# Substitutions in a nanobody against 4-oxalocrotonate tautomerase

The target was a bacterial 4-oxalocrotonate tautomerase.

Target sequence: MPILQVKLSAHPTPELSHQVAATLVEITARILHKKADLTSVAVDYVAPEHWIVGGRSLAEHGKASFFLDIKIVDGTNTKDEKAHYQQEVFARMGELLGDLHPESYIYVHDVRAEAYGFGGLTQEFRYIQAKLSA

The site lay mainly on two helical stretches, E15 to E26 and R92 to L97, bordered by S9 and loop residues including H11, T13, G98 and D99. The binder was a nanobody, numbered sequentially here rather than by an antibody scheme.

Starting nanobody: QVQLVESGGGLVQPGGSLRLSCAASGFTGTFNSMGWYRQAPGKQRELVARFYLSGNPNYADSVKGRFTISGDNAKNTVYLQMNSLKPEDTAVYYCNAVNIKVTLTREKYEYWGQGTQVTVSS

Backbone model:
Amino acid sequence: MPILQVKLSAHPTPELSHQVAATLVEITARILHKKADLTSVAVDYVAPEHWIVGGRSLAEHGKASFFLDIKIVDGTNTKDEKAHYQQEVFARMGELLGDLHPESYIYVHDVRAEAYGFGGLTQEFRYIQAKLSA
Amino acid sequence: QVQLVESGGGLVQPGGSLRLSCAASGFTGTFNSMGWYRQAPGKQRELVARFYLSGNPNYADSVKGRFTISGDNAKNTVYLQMNSLKPEDTAVYYCNAVNIKVTLTREKYEYWGQGTQVTVSS
């Protein structure tokens, strides 16, 4: 039940937000085995002239970029799954945004189940509840 | 049926200018990107410029500084302003549009126009 926070080097449009969110949910479901219905994506925008890499704006570089921060419960994905996720997200975001600066970051956070939750319940609670209902 | 219709091609002298236009019909969504490719006789089709929904343009090195792509993705229309034309720019120019549709799976659809001839000659 991951939360994804993504920043895009673009000017805001609802259409691009939907395309990016749908793409990230599909990859997260396919590679990290997370339920699409329970995946939340917050999309934020940074104007290319305000995004600085190596002392120059992305507008000056003539490149696009993104930053993805995804939180997942620790122990639910392997290092190989995370490596595949890195490659696939970078490739698909390049198709959506255009020529990407190599300094486009994806941060996969393994979080403690007792410190992470949604709907007012921790993921640890949801794990125990599911075990007791089985 | 999705159709891309190019216009604005023709014969021009070296150093001259042309403006190409491409409009999509039969498509109700918004394309992720639209762009221009060109193919000279005996050569492979090559990217000239691409305009993304993000507003970011991408150019081939051979046209940087001379060509400008612009458009309105909400109207599914793209333009190519070609300045300082050279004989090497002589080619058929094709409009291309990309729709990326993601539901349970990711599907990429590409559409191509019929092409418009650009000839740069004395």

All structures and binding outcomes below were computed, and none was measured. Each variant was made from the best design so far, the incumbent, and compared with it. Substitutions always refer to the nanobody.

## Y52D

In CDR2, Y52 packed against the target's L97 and G98. Replacing it with aspartate had a strongly negative predicted effect, and no reliable binding mode emerged. A short, charged side chain was probably a poor cover for this nonpolar surface.

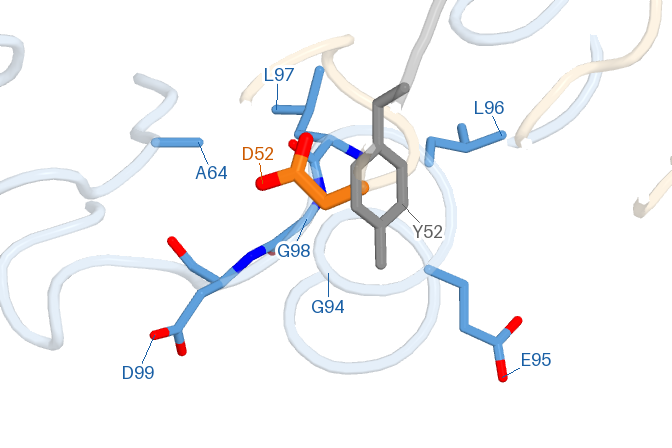
Y52D overlaid on the incumbent's pose near target L97 and G98, with the old side chain gray, the new one orange and target residues blue. Each close-up shows one of several predicted models, with close polar atoms joined by dashes; some don't hold up in repeat predictions, and the text doesn't count them.

## S54N

S54 in CDR2 only grazed the target's A10, H11, L16 and L97. The predicted effect of asparagine was neutral, so serine stayed. N54 packed on L97 and hydrogen-bonded to its backbone, and nanobody N58 reached target D99, yet these contacts brought no evident advantage.

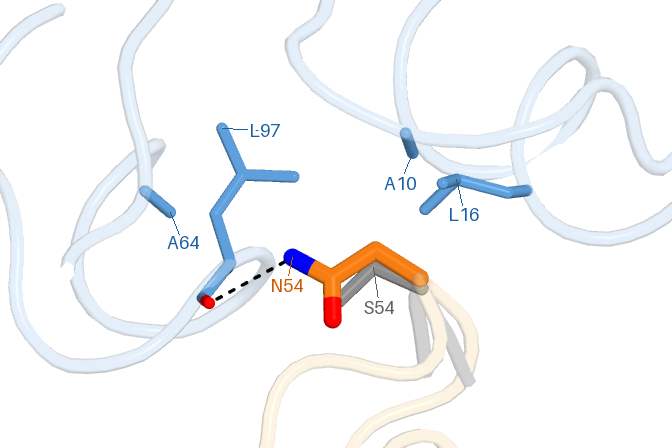
S54N with target A10, L16, A64 and L97.

## T103G

T103 in CDR3 had no persistent contact with the target. Glycine was neutral in the prediction and was not adopted. It made no steady contact either, suggesting that this side chain contributed little.

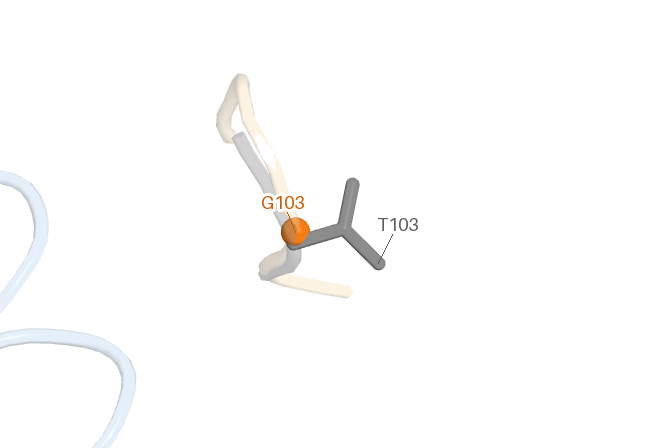
T103G, with no target residue near enough to draw.

## L53E

The CDR2 residue L53 rested on the target's E15 and L16. With glutamate there, the predicted effect was negative. The complex could not be modelled confidently; lost hydrophobic packing and repulsion from E15 were both plausible causes.

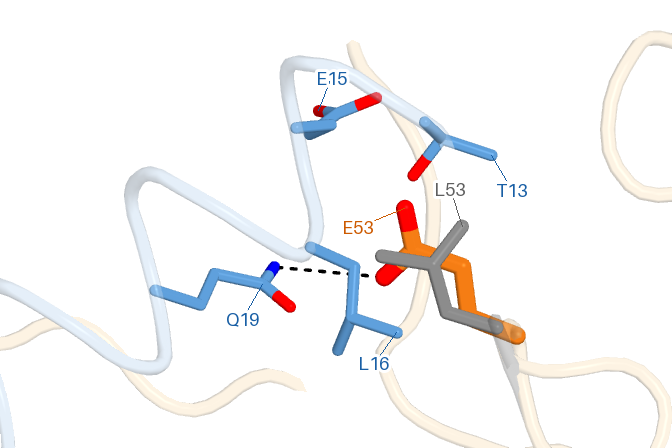
L53E with target T13, E15, L16 and Q19.

## N32I/V102N

N32 in CDR1 hydrogen-bonded to target Q19 and the L96 backbone, and also packed on L96. V102 in CDR3 lay against target A22, T23 and E26. The pair had a negative predicted effect. I32 kept the L96 packing without the hydrogen bonds, while N102 lost steady contact. Either loss could have been responsible.

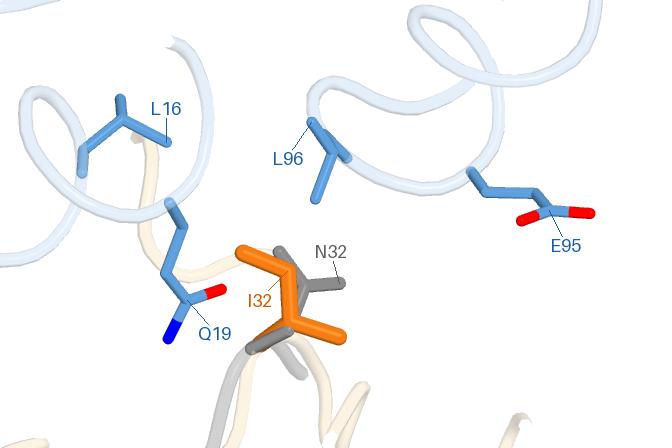
N32I with target L16, Q19, E95 and L96.

## N32F/L53V

This variant enlarged N32, which touched target Q19 and L96, and shortened L53, which touched E15 and L16. The predicted effect was strongly negative, with no dependable placement of the nanobody. Crowding by phenylalanine or insufficient reach by valine might have explained it.

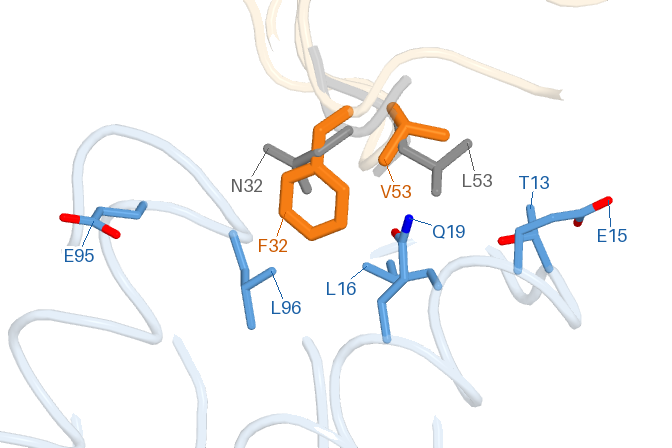
N32F/L53V with target E15, L16, Q19 and L96.

## L53T

Threonine replaced the leucine that packed on target E15 and L16. A strongly negative predicted effect followed, and the binding mode was uncertain. Since uncharged threonine failed as well as glutamate, the position probably depended on leucine's nonpolar bulk and reach.

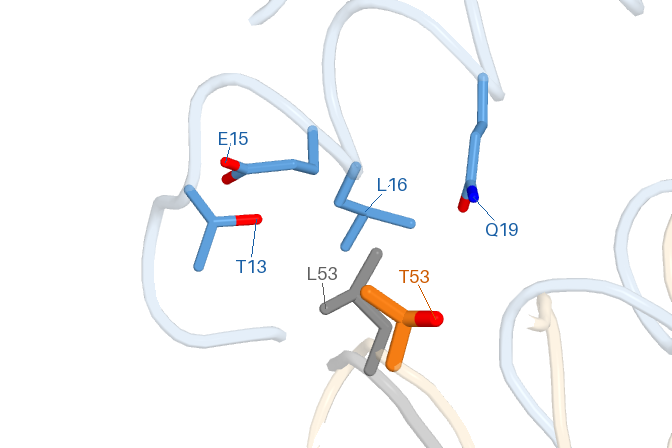
L53T with target T13, E15, L16 and Q19.

## Y52G

Glycine removed the side chain that covered target L97 and G98. The predicted effect was strongly negative, and no convincing complex formed in the model. No charge had been added, so loss of the ring's packing was the simplest explanation.

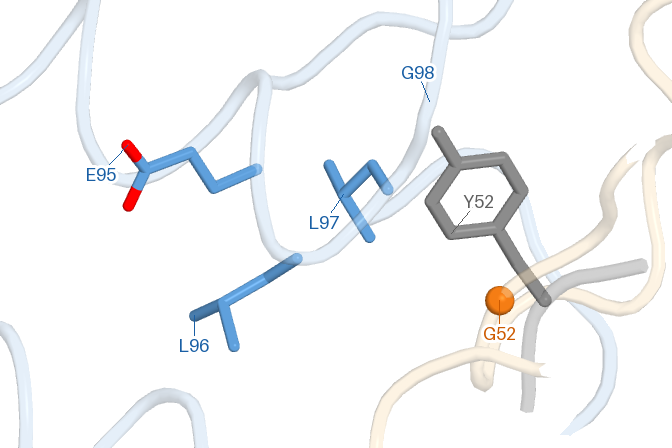
Y52G overlaid on the incumbent's pose near target L96, L97 and G98.

## V102W

Tryptophan took the place of the valine lying against target A22, T23 and E26. This had a strongly negative predicted effect and left the nanobody's position unresolved. The indole ring was probably too large for that spot on the helix.

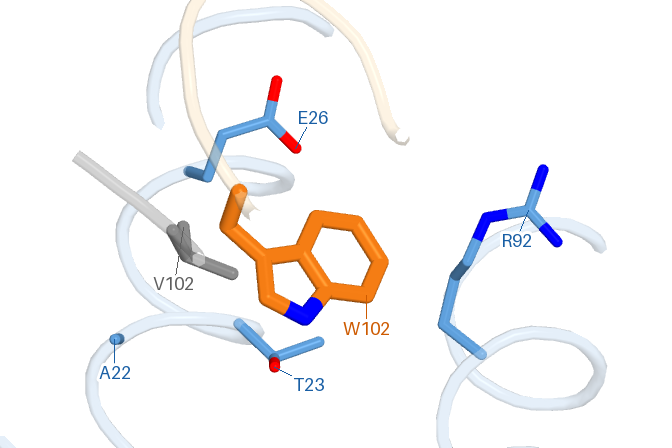
V102W with target A22, T23, E26 and R92.

## R106Y

R106 in CDR3 formed a salt bridge with target E95 but also packed against the like-charged R92. The predicted effect of tyrosine was positive, and this variant became the incumbent. Y106 packed on T23 and R92 and hydrogen-bonded to E95, while nanobody K108 gained a salt bridge to E95. The neutral ring apparently relieved repulsion without sacrificing the polar contact.

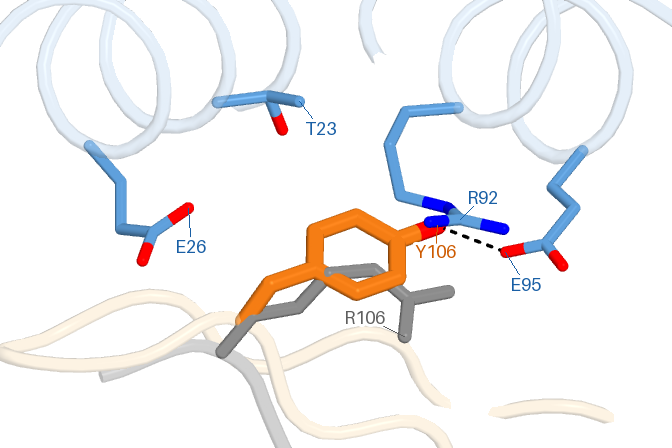
R106Y with target T23, E26, R92 and E95.

## Y52F/S54E

Y52 packed on target L97 and G98, and in the new incumbent S54 packed on L97 and hydrogen-bonded to its backbone. Changing both had a strongly negative predicted effect, yielding no trustworthy structure. Loss of the tyrosine hydroxyl could not be separated from the arrival of a charge near nonpolar residues.

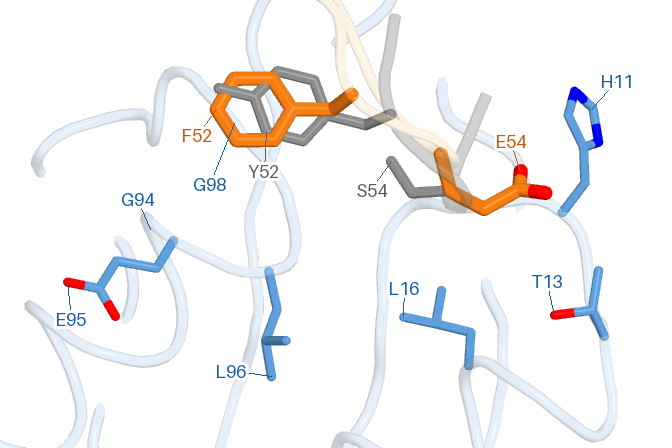
Y52F/S54E with target H11, T13, L16, L96 and G98.

## N58D/Y106E

N58 in CDR2 brushed target G98 and D99, while Y106 engaged T23, R92 and E95. For the two acidic replacements, the predicted effect was strongly negative. E106 formed a salt bridge with R92 but sat near E95, and D58 sat near D99. Nanobody N32 and I100 also lost contact with target L96. Repulsion at either new carboxylate may have outweighed the salt bridge.

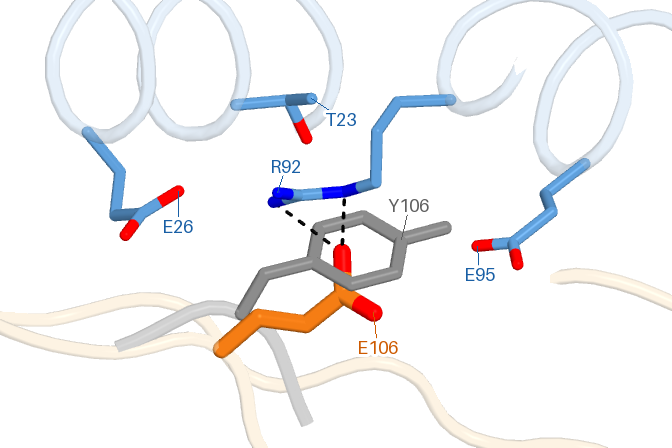
Y106E with target T23, E26, R92 and E95.

## Y52N/S54G

Both residues touched target L97, and Y52 also covered G98. Together the substitutions had a neutral predicted effect and were not kept. N52 still packed on L97, and G54 made a backbone-to-backbone hydrogen bond with target H11. Nanobody L53 reached target T13 and N56 bonded to H11, but N32 lost L96. Gains and losses seemed to cancel.

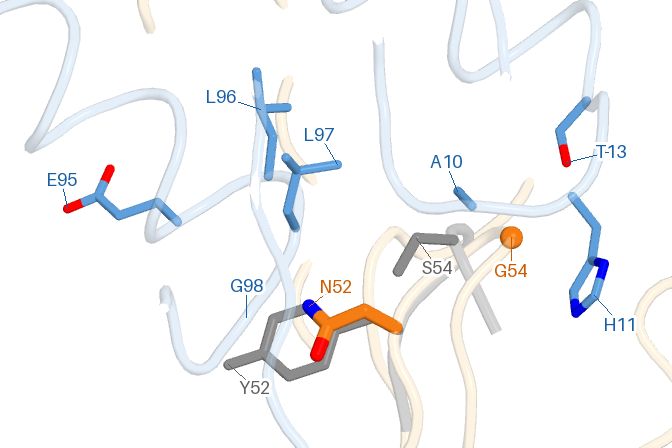
Y52N/S54G with target H11, T13, L97 and G98.

## Y52N

Here the tyrosine on target L97 and G98 became asparagine with S54 intact. Alone, its predicted effect was negative. N52 hydrogen-bonded to the L97 backbone and the nanobody's I100 backbone bonded to target Q19, but the ring's packing and N32's contacts with L96 disappeared. The comparison implied that S54G had offset this cost in the preceding variant.

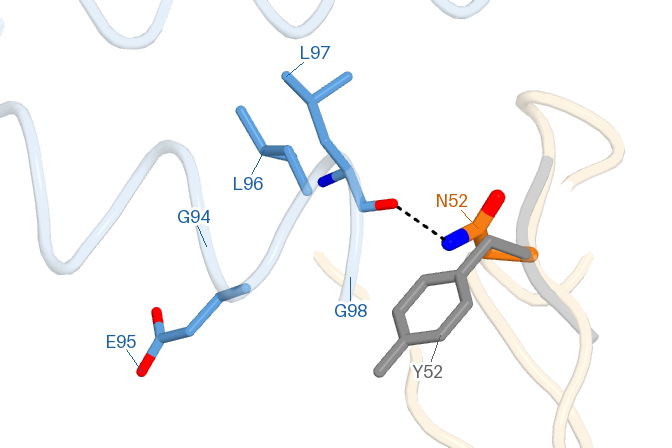
Y52N with target E95, L96, L97 and G98.

## N32V/P57A

N32 hydrogen-bonded to target Q19 and L96 and packed on the latter; P57 in CDR2 had no steady contact. The predicted effect was positive, and both substitutions joined R106Y in the incumbent. V32 packed on Q19 and L96, while A57 stayed out of contact. Nanobody N58 gained a hydrogen bond to the target's D99 backbone, and the I100 backbone gained one to Q19. Better nonpolar fit or a more flexible CDR2 could have helped, but neither substitution was tested alone.

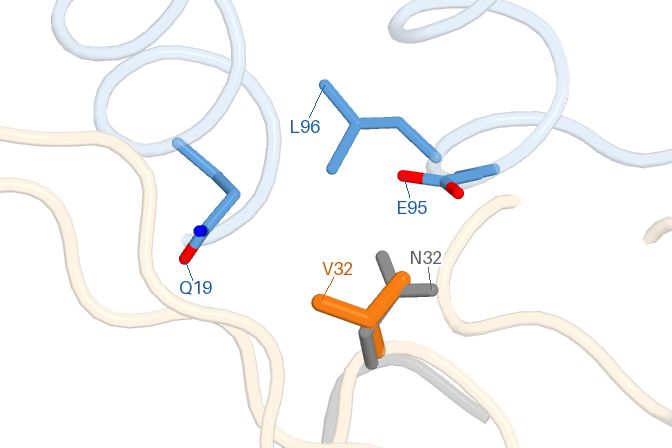
N32V with target Q19, E95 and L96.

## S54G

Glycine replaced the serine that hydrogen-bonded to the target's L97 backbone, this time with Y52 present. Its predicted effect was positive, and it was carried forward. G54 bonded backbone to backbone with target H11, nanobody L53 added packing on T13, and N56 gained a bond to the S9 backbone. Glycine's small size and conformational freedom probably let CDR2 settle closer.

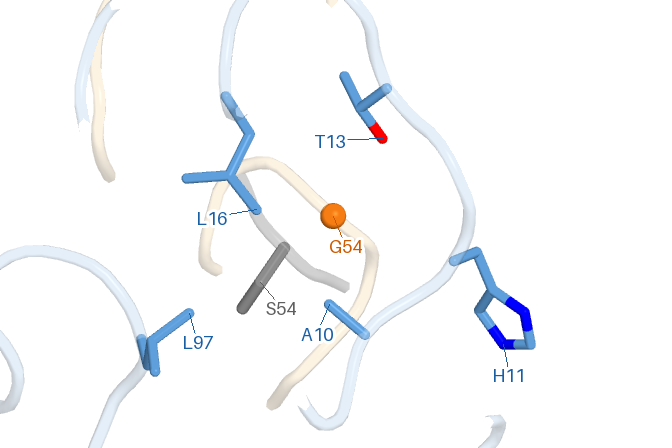
S54G with target A10, H11, T13, L16 and L97.

## V32N/I100N

V32 packed on target Q19 and L96, and the backbone of I100 in CDR3 bonded to Q19. Asparagine at both positions had a negative predicted effect. N32 recovered its original contacts, and N100 packed on L96 but no longer bonded to Q19. Nanobody V102 lost target T23, and K108 lost its salt bridge to E95. CDR3 may have shifted, though the responsible substitution was not isolated.

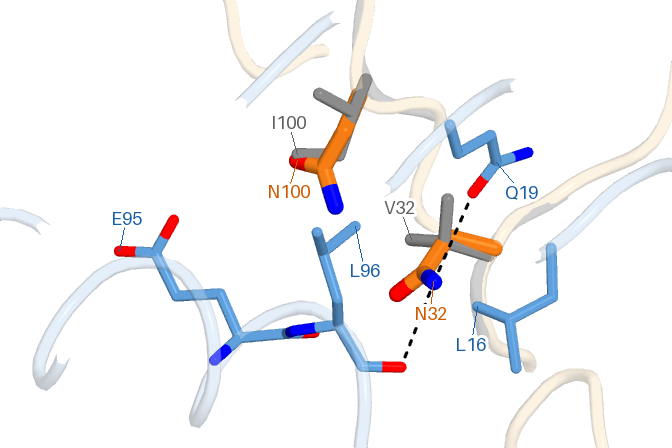
V32N/I100N with target L16, Q19, E95 and L96.

## N56Y

N56 in CDR2 hydrogen-bonded to the target backbone at S9 and L97. For tyrosine, the predicted effect was negative. Y56 packed on target G62, K63, A64, G98 and D99, and bonded to D99 and the G62 backbone. However, the original bonds vanished, nanobody V32 lost Q19, L53 lost T13, and N58 traded its bond to the D99 backbone for one to the side chain. The ring seemed to gain its contacts by unseating others.

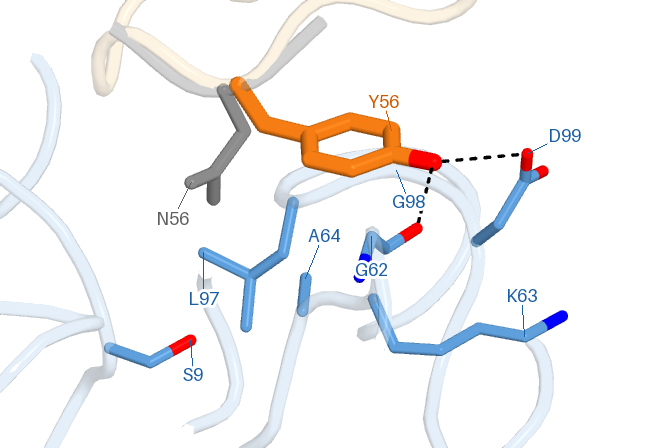
N56Y with target S9, G62, K63, A64, L97 and D99.

## The resulting design and what the target favored

The best design combined N32V, S54G, P57A and R106Y. It was predicted to be far better than the starting nanobody, with a confidently modelled interface.

Final nanobody: QVQLVESGGGLVQPGGSLRLSCAASGFTGTFVSMGWYRQAPGKQRELVARFYLGGNANYADSVKGRFTISGDNAKNTVYLQMNSLKPEDTAVYYCNAVNIKVTLTYEKYEYWGQGTQVTVSS

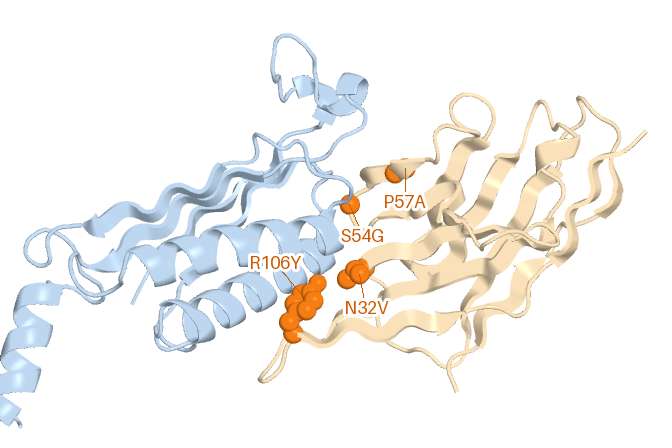
The final complex, with the target pale blue, the nanobody pale orange and substituted side chains as orange spheres.

The predictions favored a CDR2 with tyrosine at 52 over target L97 and G98, and leucine at 53 against T13, E15 and L16. Glycine at 54 and asparagine at 56 tied this loop to the target backbone, with N58 bonding to D99. Compact valines suited position 102, on A22, T23 and E26, and position 32, on Q19 and L96, although the latter's benefit was inseparable from P57A. Beside the oppositely charged R92 and E95, the models preferred a neutral, hydrogen-bonding tyrosine at 106, with K108 supplying the salt bridge.

The predictions argued against small or polar replacements at 52 and 53, and against bulky rings at 56 and 102. Every variant that added an acidic residue also fared worse, though some carried a second substitution. Extra contacts were no guarantee of better predicted binding, particularly when established ones were displaced.